# Designing a minibinder against FliS

The target is the bacterial flagellar protein FliS: MMHNPMAYMANQAYRGTATTVPPLKAVSLLLGGTIISLQRSLAAQEAGRFEEGHEHLMKATAILRGLSHNLDFARGGDVAERLFQTYNALILASLKAYGRPHARPSFGRIIAGLTELREAWEFVDRTVRGGKPGPVDSARKS

The starting binder is: SNLFDIKDLPPDEQKEAKEFRKKMKVAKKEVEKLIKKAKKAKSEKERQKIKKEIKAIMNDNPSLYGDYYPKLKAL

Predicted complex (target, then binder):
Amino acid sequence: MMHNPMAYMANQAYRGTATTVPPLKAVSLLLGGTIISLQRSLAAQEAGRFEEGHEHLMKATAILRGLSHNLDFARGGDVAERLFQTYNALILASLKAYGRPHARPSFGRIIAGLTELREAWEFVDRTVRGGKPGPVDSARKS
Amino acid sequence: SNLFDIKDLPPDEQKEAKEFRKKMKVAKKEVEKLIKKAKKAKSEKERQKIKKEIKAIMNDNPSLYGDYYPKLKAL
């Protein structure tokens, strides 16, 4: 049972994308892939490998665009709108930061934001699964 | 909008940021000129030579990748 209204709304944000993959786990994995690609982009930039770094950036932004495309605004409501704005803001920020003198702190802030989003999404996933009774969960004796 | 507004930097860093913008503006003009030259190239060998020159400028000014890498790949 879902007791957190935010978790319920977040769970609704992607169900309209009709996939065979569980949407909550898929989003968490894709956010992780985005973070890794941004980290690789930054490392390549700092090593002077700017074509490689840009290709890693393109992978990250492609994932975020995919996440934005798969939002269900009718079911996800305000959470879907906030996610849409967040993904687009992060895409723009990463594109504008690439190759500039302050790329490291900017990528750091973008990665921190994605990490927080991923942690929030993992909380929603855990909350949805945590509503199912476990056969060995003795903490539920009441 | 712009996460790296020069006015948000410490005063001693603002001069360096302005010089960076000037260098980037000059580099943009050079890249655009070379893209036009590459579109008029009469051989693949000449086009590849010009593409290498464009990439060298972009690697010296990596912030240009966002605007010009797709155009470079299309040549």
């Amino acid at each position: 049972m879902m007791h957190n209204p935010m978790a319920y709304m977040a769970n609704q944000a992607y169900r309209g994308t009709a996939t065979t993959v569980p949407p909550l786990k898929a989003v968490s994995l894709l956010l992780g892939g985005t973070i890794i690609s941004l980290q690789r982009s930054l490392a390549a930039q700092e090593a002077g490998r700017f074509e490689e770094g840009h290709e890693h950036l393109m992978k990250a932004t492609a994932i975020l665009r995919g996440l934005s495309h798969n939002l269900d605004f009718a079911r996800g409501g305000d959470v879907a709108e906030r996610l849409f704005q967040t993904y687009n803001a992060l895409i723009l920020a990463s594109l504008k930061a690439y190759g500039r003198p302050h790329a490291r702190p900017s990528f750091g802030r973008i990665i921190a934001g994605l990490t927080e989003l991923r942690e929030a999404w993992e909380f929603v996933d855990r909350t949805v699964r945590g509503g199912k009774p476990g056969p060995v969960d003795s903490a539920r004796k009441s | 909008s712009n996460l790296f507004d020069i006015k948000d930097l410490p005063p001693d860093e603002q001069k360096e940021a302005k010089e960076f913008r000037k260098k980037m503006k000059v580099a943009k003009k050079e890249v655009e000129k070379l893209i036009k030259k590459a579109k008029k190239a009469k051989s693949e060998k000449e086009r590849q030579k010009i593409k290498k020159e464009i990439k060298a400028i972009m690697n010296d000014n990596p912030s240009l990748y966002g605007d010009y890498y797709p155009k470079l790949k299309a040549l």

All structures and outcomes here come from computation, not from experiment.

## Binder helices 2 and 3

Problem: Pro62, in binder helix 3, rests against target Phe50 and Gly99. With threonine in its place, is the variant predicted to bind more tightly than the starting design?

Solution: No, less tightly, so the start remains the incumbent, the best design so far. No reliable binding mode emerges; proline's compact ring may suit this spot.

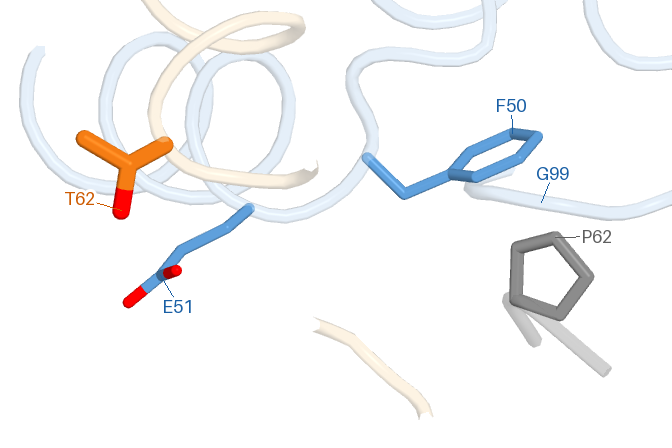
Threonine (orange) in place of Pro62 (gray), overlaid on the earlier pose, with target Phe50, Glu51 and Gly99 (blue). Only one of the repeated predictions is pictured each time, with dashes for its possible hydrogen bonds; the text counts only contacts that most of the models share.

Problem: Binder Tyr69, in helix 3, hydrogen-bonds to target Glu51 and Glu55 and lies against Glu51 and His54. How does glutamate fare in its place?

Solution: Worse in the prediction, with no dependable pose. The two target glutamates probably repel another negative charge.

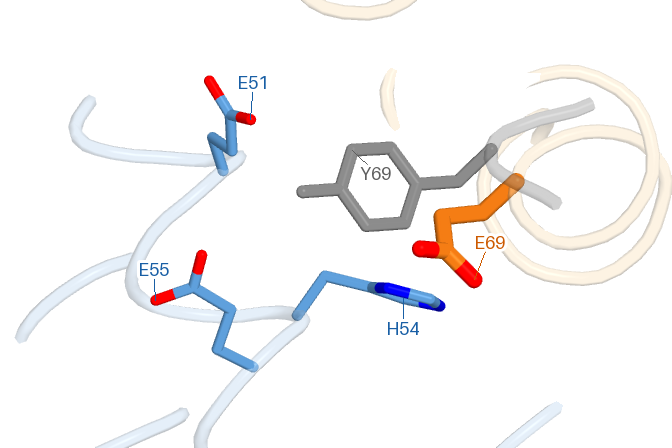
Glutamate in place of Tyr69, with target Glu51, His54 and Glu55.

Problem: Binder Asn59, in helix 2, only grazes target Phe50 and Glu51. Would a variant built with alanine there beat the incumbent?

Solution: Probably not; it is predicted to fall short, and its placement is uncertain. Such faint contacts do not explain the loss.

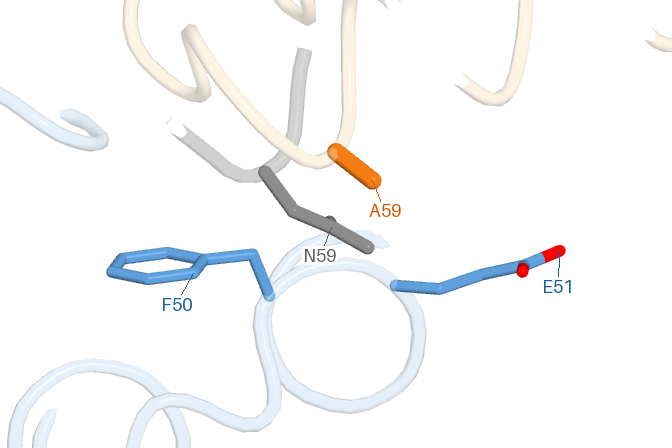
Alanine in place of Asn59, with target Phe50 and Glu51.

Problem: How does glutamine in place of binder Pro62, against target Phe50 and Gly99, look for binding?

Solution: Poor; predicted binding deteriorates and no clear pose forms. A flexible polar chain seems a weak substitute for the ring.

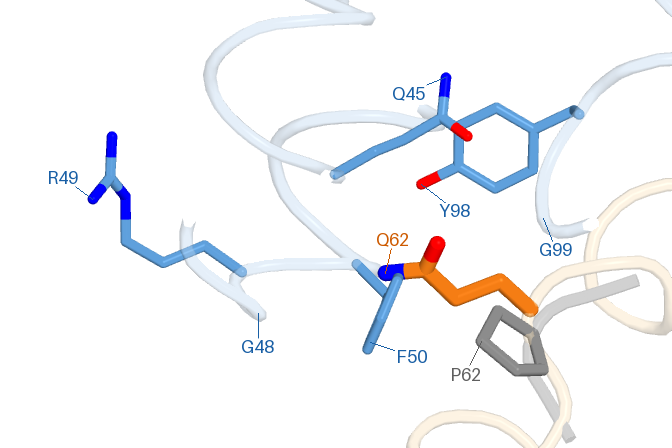
Glutamine in place of Pro62, overlaid on the earlier pose, near target Phe50, Tyr98 and Gly99.

Problem: Binder Gly66, in helix 3, just brushes target His54. Might valine in its place be expected to bind more poorly?

Solution: No; it should bind far better, and this variant becomes the incumbent. Val66 meets target Leu95 and Tyr98, while binder Tyr65 trades its Tyr98 contact for a backbone hydrogen bond to His54. Valine likely covers a hydrophobic patch that glycine leaves bare.

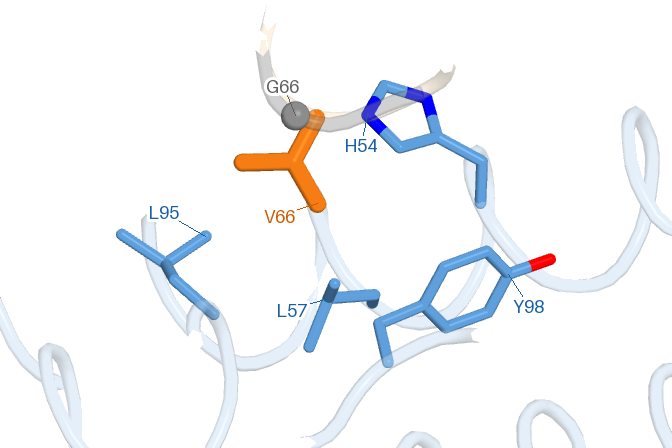
Valine in place of Gly66, with target His54, Leu57, Leu95 and Tyr98.

Problem: Binder Tyr65 lies against target Phe50, Glu51 and His54. What does leucine in its place do to affinity?

Solution: It lowers predicted affinity sharply, leaving no trustworthy pose. Leucine is hydrophobic, but this surface may need a broad, flat ring.

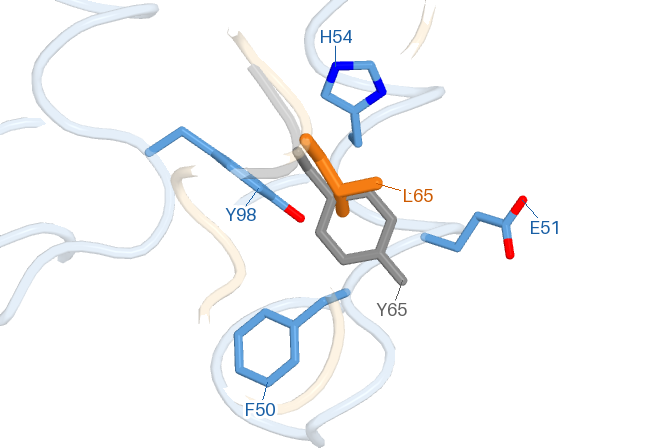
Leucine in place of Tyr65, with target Phe50, Glu51 and His54.

## The N-terminal loop and the Phe50 patch

Problem: Asn2, in the binder's N-terminal loop, scarcely reaches target Lys96. Is serine in its place predicted to bind more tightly?

Solution: No, about as tightly, and the incumbent stays. Ser2 makes no lasting contact, suggesting that this position contributes little.

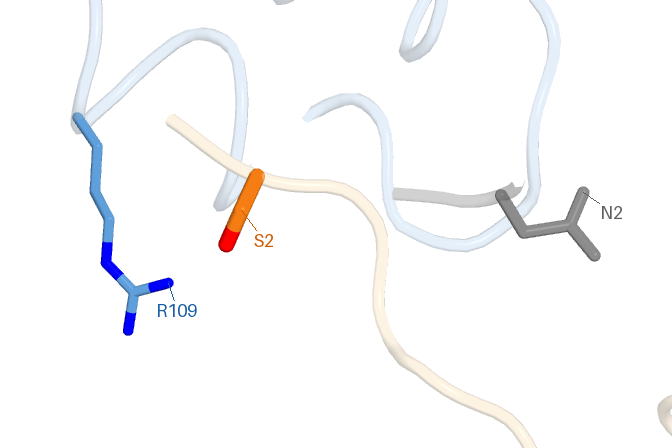
Serine in place of Asn2, the old binder overlaid on the new pose, with target Arg109.

Problem: This step puts glutamate in place of Asn2, methionine in place of Pro62 and serine in place of Tyr69. The originals respectively graze target Lys96, meet Phe50 and Gly99, and engage Glu51, His54 and Glu55. How does the variant fare?

Solution: Far worse, as computed, with no credible pose. Losing two packing rings is a plausible cause, though the mutations cannot be judged separately.

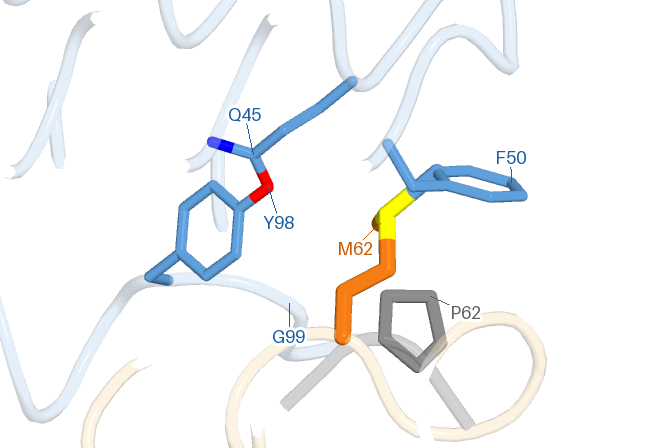
Methionine in place of Pro62, near target Phe50, Tyr98 and Gly99.

Problem: In the incumbent, binder Asn59 lightly touches target Phe50. Would glutamate in its place give a stronger binder?

Solution: Probably not; it is predicted to fall far short, without a settled pose. Repulsion from nearby target Glu51 could contribute, but cannot explain the loss with alanine.

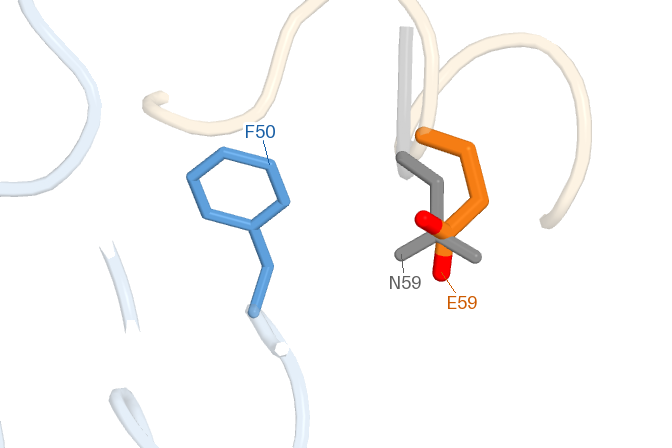
Glutamate in place of Asn59, with target Phe50.

## Around the target's Tyr98 to His102 loop

Problem: Phe20, in binder helix 1, sits against target Arg100 and Pro101. How does tyrosine in its place look?

Solution: Very promising: predicted binding improves greatly, and Tyr20 joins Val66 in the incumbent. The ring keeps both partners. Elsewhere, binder Phe4 gains contact with target Ala93, binder Glu16 with Pro101, and binder Glu13 a backbone hydrogen bond to His102. The hydroxyl has no evident partner, but may help seat helix 1 along the loop.

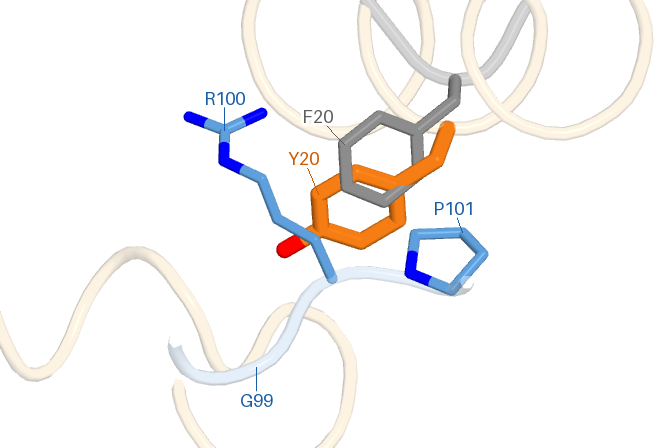
Tyrosine in place of Phe20, with target Gly99, Arg100 and Pro101.

Problem: Might glutamine in place of binder Tyr20, which covers target Arg100 and Pro101, weaken binding?

Solution: Yes, poorer binding is expected. Gln20 holds no steady contact and the previous step's gains vanish, although binder Met24 reaches Arg100. Polarity apparently cannot replace an aromatic face.

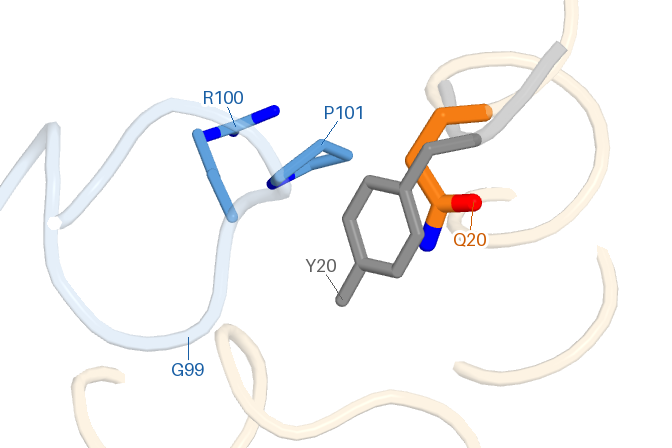
Glutamine in place of Tyr20, with target Gly99, Arg100 and Pro101.

Problem: Take aspartate in place of Glu16, glutamine in place of Ser63 and arginine in place of Val66. Binder Glu16 touches target Pro101; in helix 3, Ser63 touches Arg100, and Val66 both Leu95 and Tyr98. What happens to affinity?

Solution: Predicted affinity drops steeply, and the pose shifts. Asp16 disengages, Gln63 keeps Arg100, Arg66 keeps only Leu95, and binder Glu13 loses target His102. A long, charged arginine may fit the hydrophobic patch badly, but no mutation is isolated.

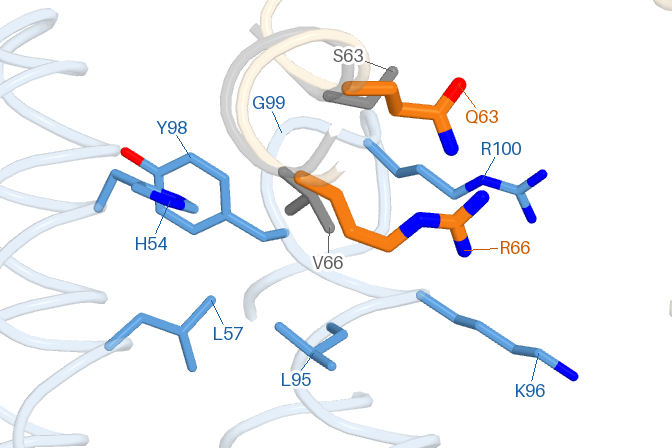
Arginine in place of Val66 and glutamine in place of Ser63, near target Leu95, Tyr98 and Arg100.

Problem: With alanine in place of binder Pro62, beside target Phe50 and Gly99, is modelled binding tighter than the incumbent's?

Solution: No, it is much weaker. Ala62 retains both contacts, yet binder Glu13 lets go of target His102. Since threonine and glutamine also lose, proline's rigid backbone may help orient the binder.

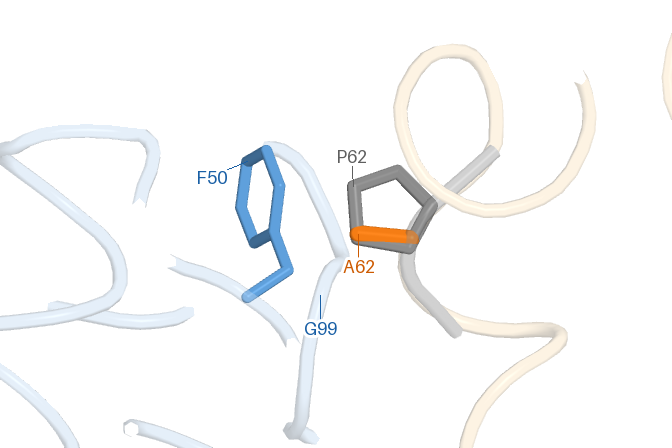
Alanine in place of Pro62, with target Phe50 and Gly99.

Problem: Consider phenylalanine in place of Tyr20, leucine in place of Val66 and glutamate in place of Tyr69. The originals contact, in turn, target Arg100 and Pro101; Leu95 and Tyr98; and Glu51, His54 and Glu55. How does this combination fare?

Solution: Much worse in the prediction, with no convincing pose. Phe20 and Glu69 each trail tyrosine in single comparisons, so leucine's own effect is unknown.

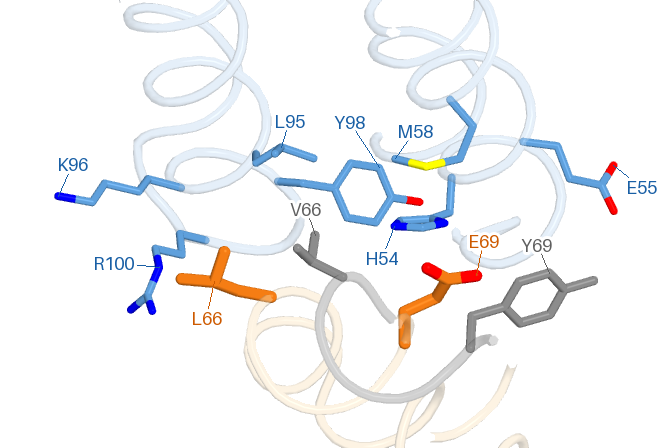
Leucine in place of Val66 and glutamate in place of Tyr69, near target His54, Glu55, Leu95 and Tyr98.

## The Phe50 to His54 face and the binder's N-terminus

Problem: Would a variant with arginine in place of binder Asn59, at the fringe of target Phe50, beat the incumbent?

Solution: Probably not; it is computed to fall far short. Arg59 only skims Phe50 and Glu51. Binder Pro70 gains packing against target His54 while binder Tyr65 loses it, and binder Glu13 leaves target His102. With small, acidic and basic replacements all losing, asparagine may support the binder's local shape.

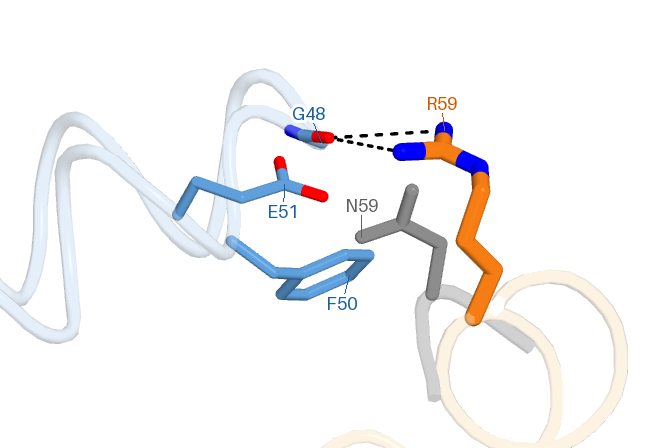
Arginine in place of Asn59, with target Gly48, Phe50 and Glu51.

Problem: Binder Tyr65 covers target Phe50, Glu51 and His54, with a backbone hydrogen bond to His54. How does phenylalanine in its place look?

Solution: Unremarkable, with predicted binding essentially unchanged, so the incumbent keeps tyrosine. Phe65 preserves all these contacts, suggesting that the ring matters and the hydroxyl is dispensable.

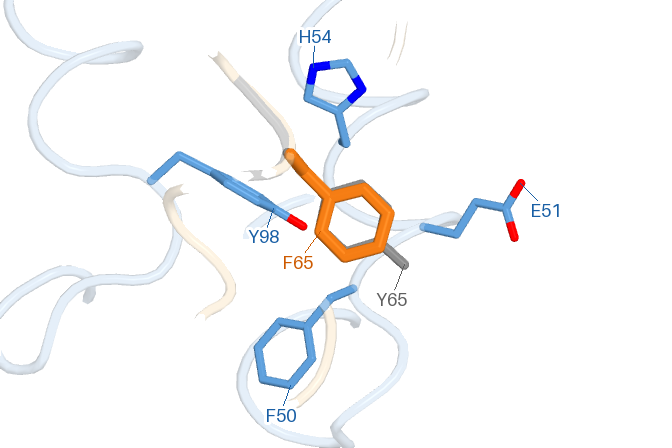
Phenylalanine in place of Tyr65, with target Phe50, Glu51 and His54.

Problem: This step puts histidine in place of Leu3, glutamate in place of Phe4 and glutamine in place of Tyr65. In the binder's loop, Leu3 touches target Arg109, and Phe4 touches Ala93 and Lys96; Tyr65 covers Phe50, Glu51 and His54. Might binding be poorer?

Solution: Yes, far poorer binding is expected, and no reliable pose appears. Polar replacements probably remove useful hydrophobic packing, though the blame cannot be apportioned.

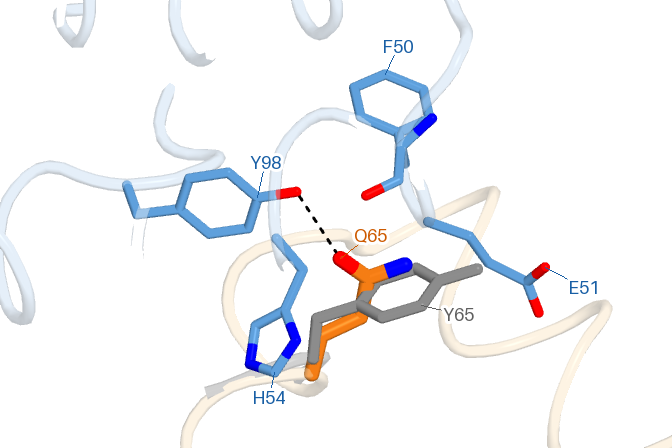
Glutamine in place of Tyr65, with target Phe50, Glu51 and His54.

Problem: Take leucine in place of Phe4, glutamate in place of Ile6 and tryptophan in place of Tyr65. Binder Phe4 meets target Ala93 and Lys96, its loop neighbor Ile6 has no stable contact, and Tyr65 covers Phe50, Glu51 and His54. What do these mutations do to affinity?

Solution: They raise predicted affinity, and all are kept. Leu4 lies against target Pro105 and Arg109, Glu6 remains unengaged, and Trp65 preserves tyrosine's contacts, while binder Tyr69 loses Glu51. The larger ring or the loop's new packing may help, but neither is tested alone.

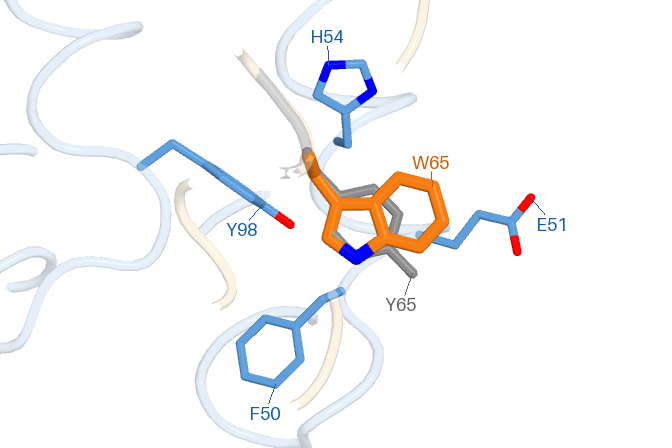
Tryptophan in place of Tyr65, with target Phe50, Glu51 and His54.

## The whole interface

The best design carries Leu4, Glu6, Tyr20, Trp65 and Val66. Its interface is confidently modelled, and it is predicted to bind far better than the start.

Its sequence is: SNLLDEKDLPPDEQKEAKEYRKKMKVAKKEVEKLIKKAKKAKSEKERQKIKKEIKAIMNDNPSLWVDYYPKLKAL

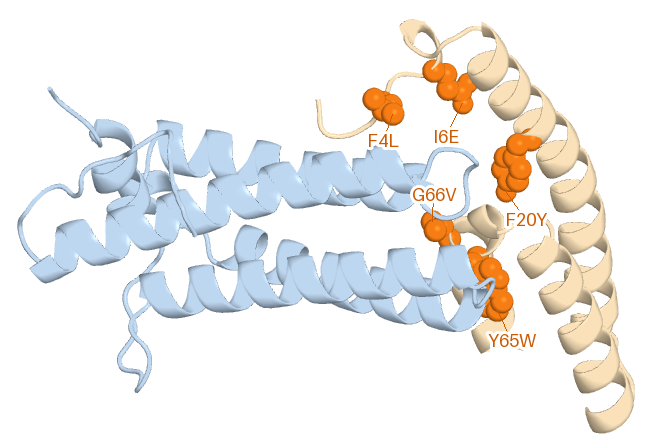
The final complex, with FliS pale blue, the binder pale orange and side chains that differ from the start as orange spheres.

The predictions favor a binder whose helix 3 offers proline at 62 to target Phe50 and Gly99, an aromatic ring at 65 to Phe50, Glu51 and His54, valine at 66 to Leu95 and Tyr98, and tyrosine at 69 to His54. In helix 1, they favor tyrosine at 20 against target Pro101. In helix 2, they favor keeping Asn59 despite its minimal contact. The best design also has leucines at 3 and 4 against the target and a salt bridge from binder Lys55 to target Glu51, none tested individually.

The predictions argue against replacing binder Pro62 or Asn59, leaving glycine at 66, removing the aromatic ring at 20 or 65, or placing an acid at 69 beside the target's glutamates.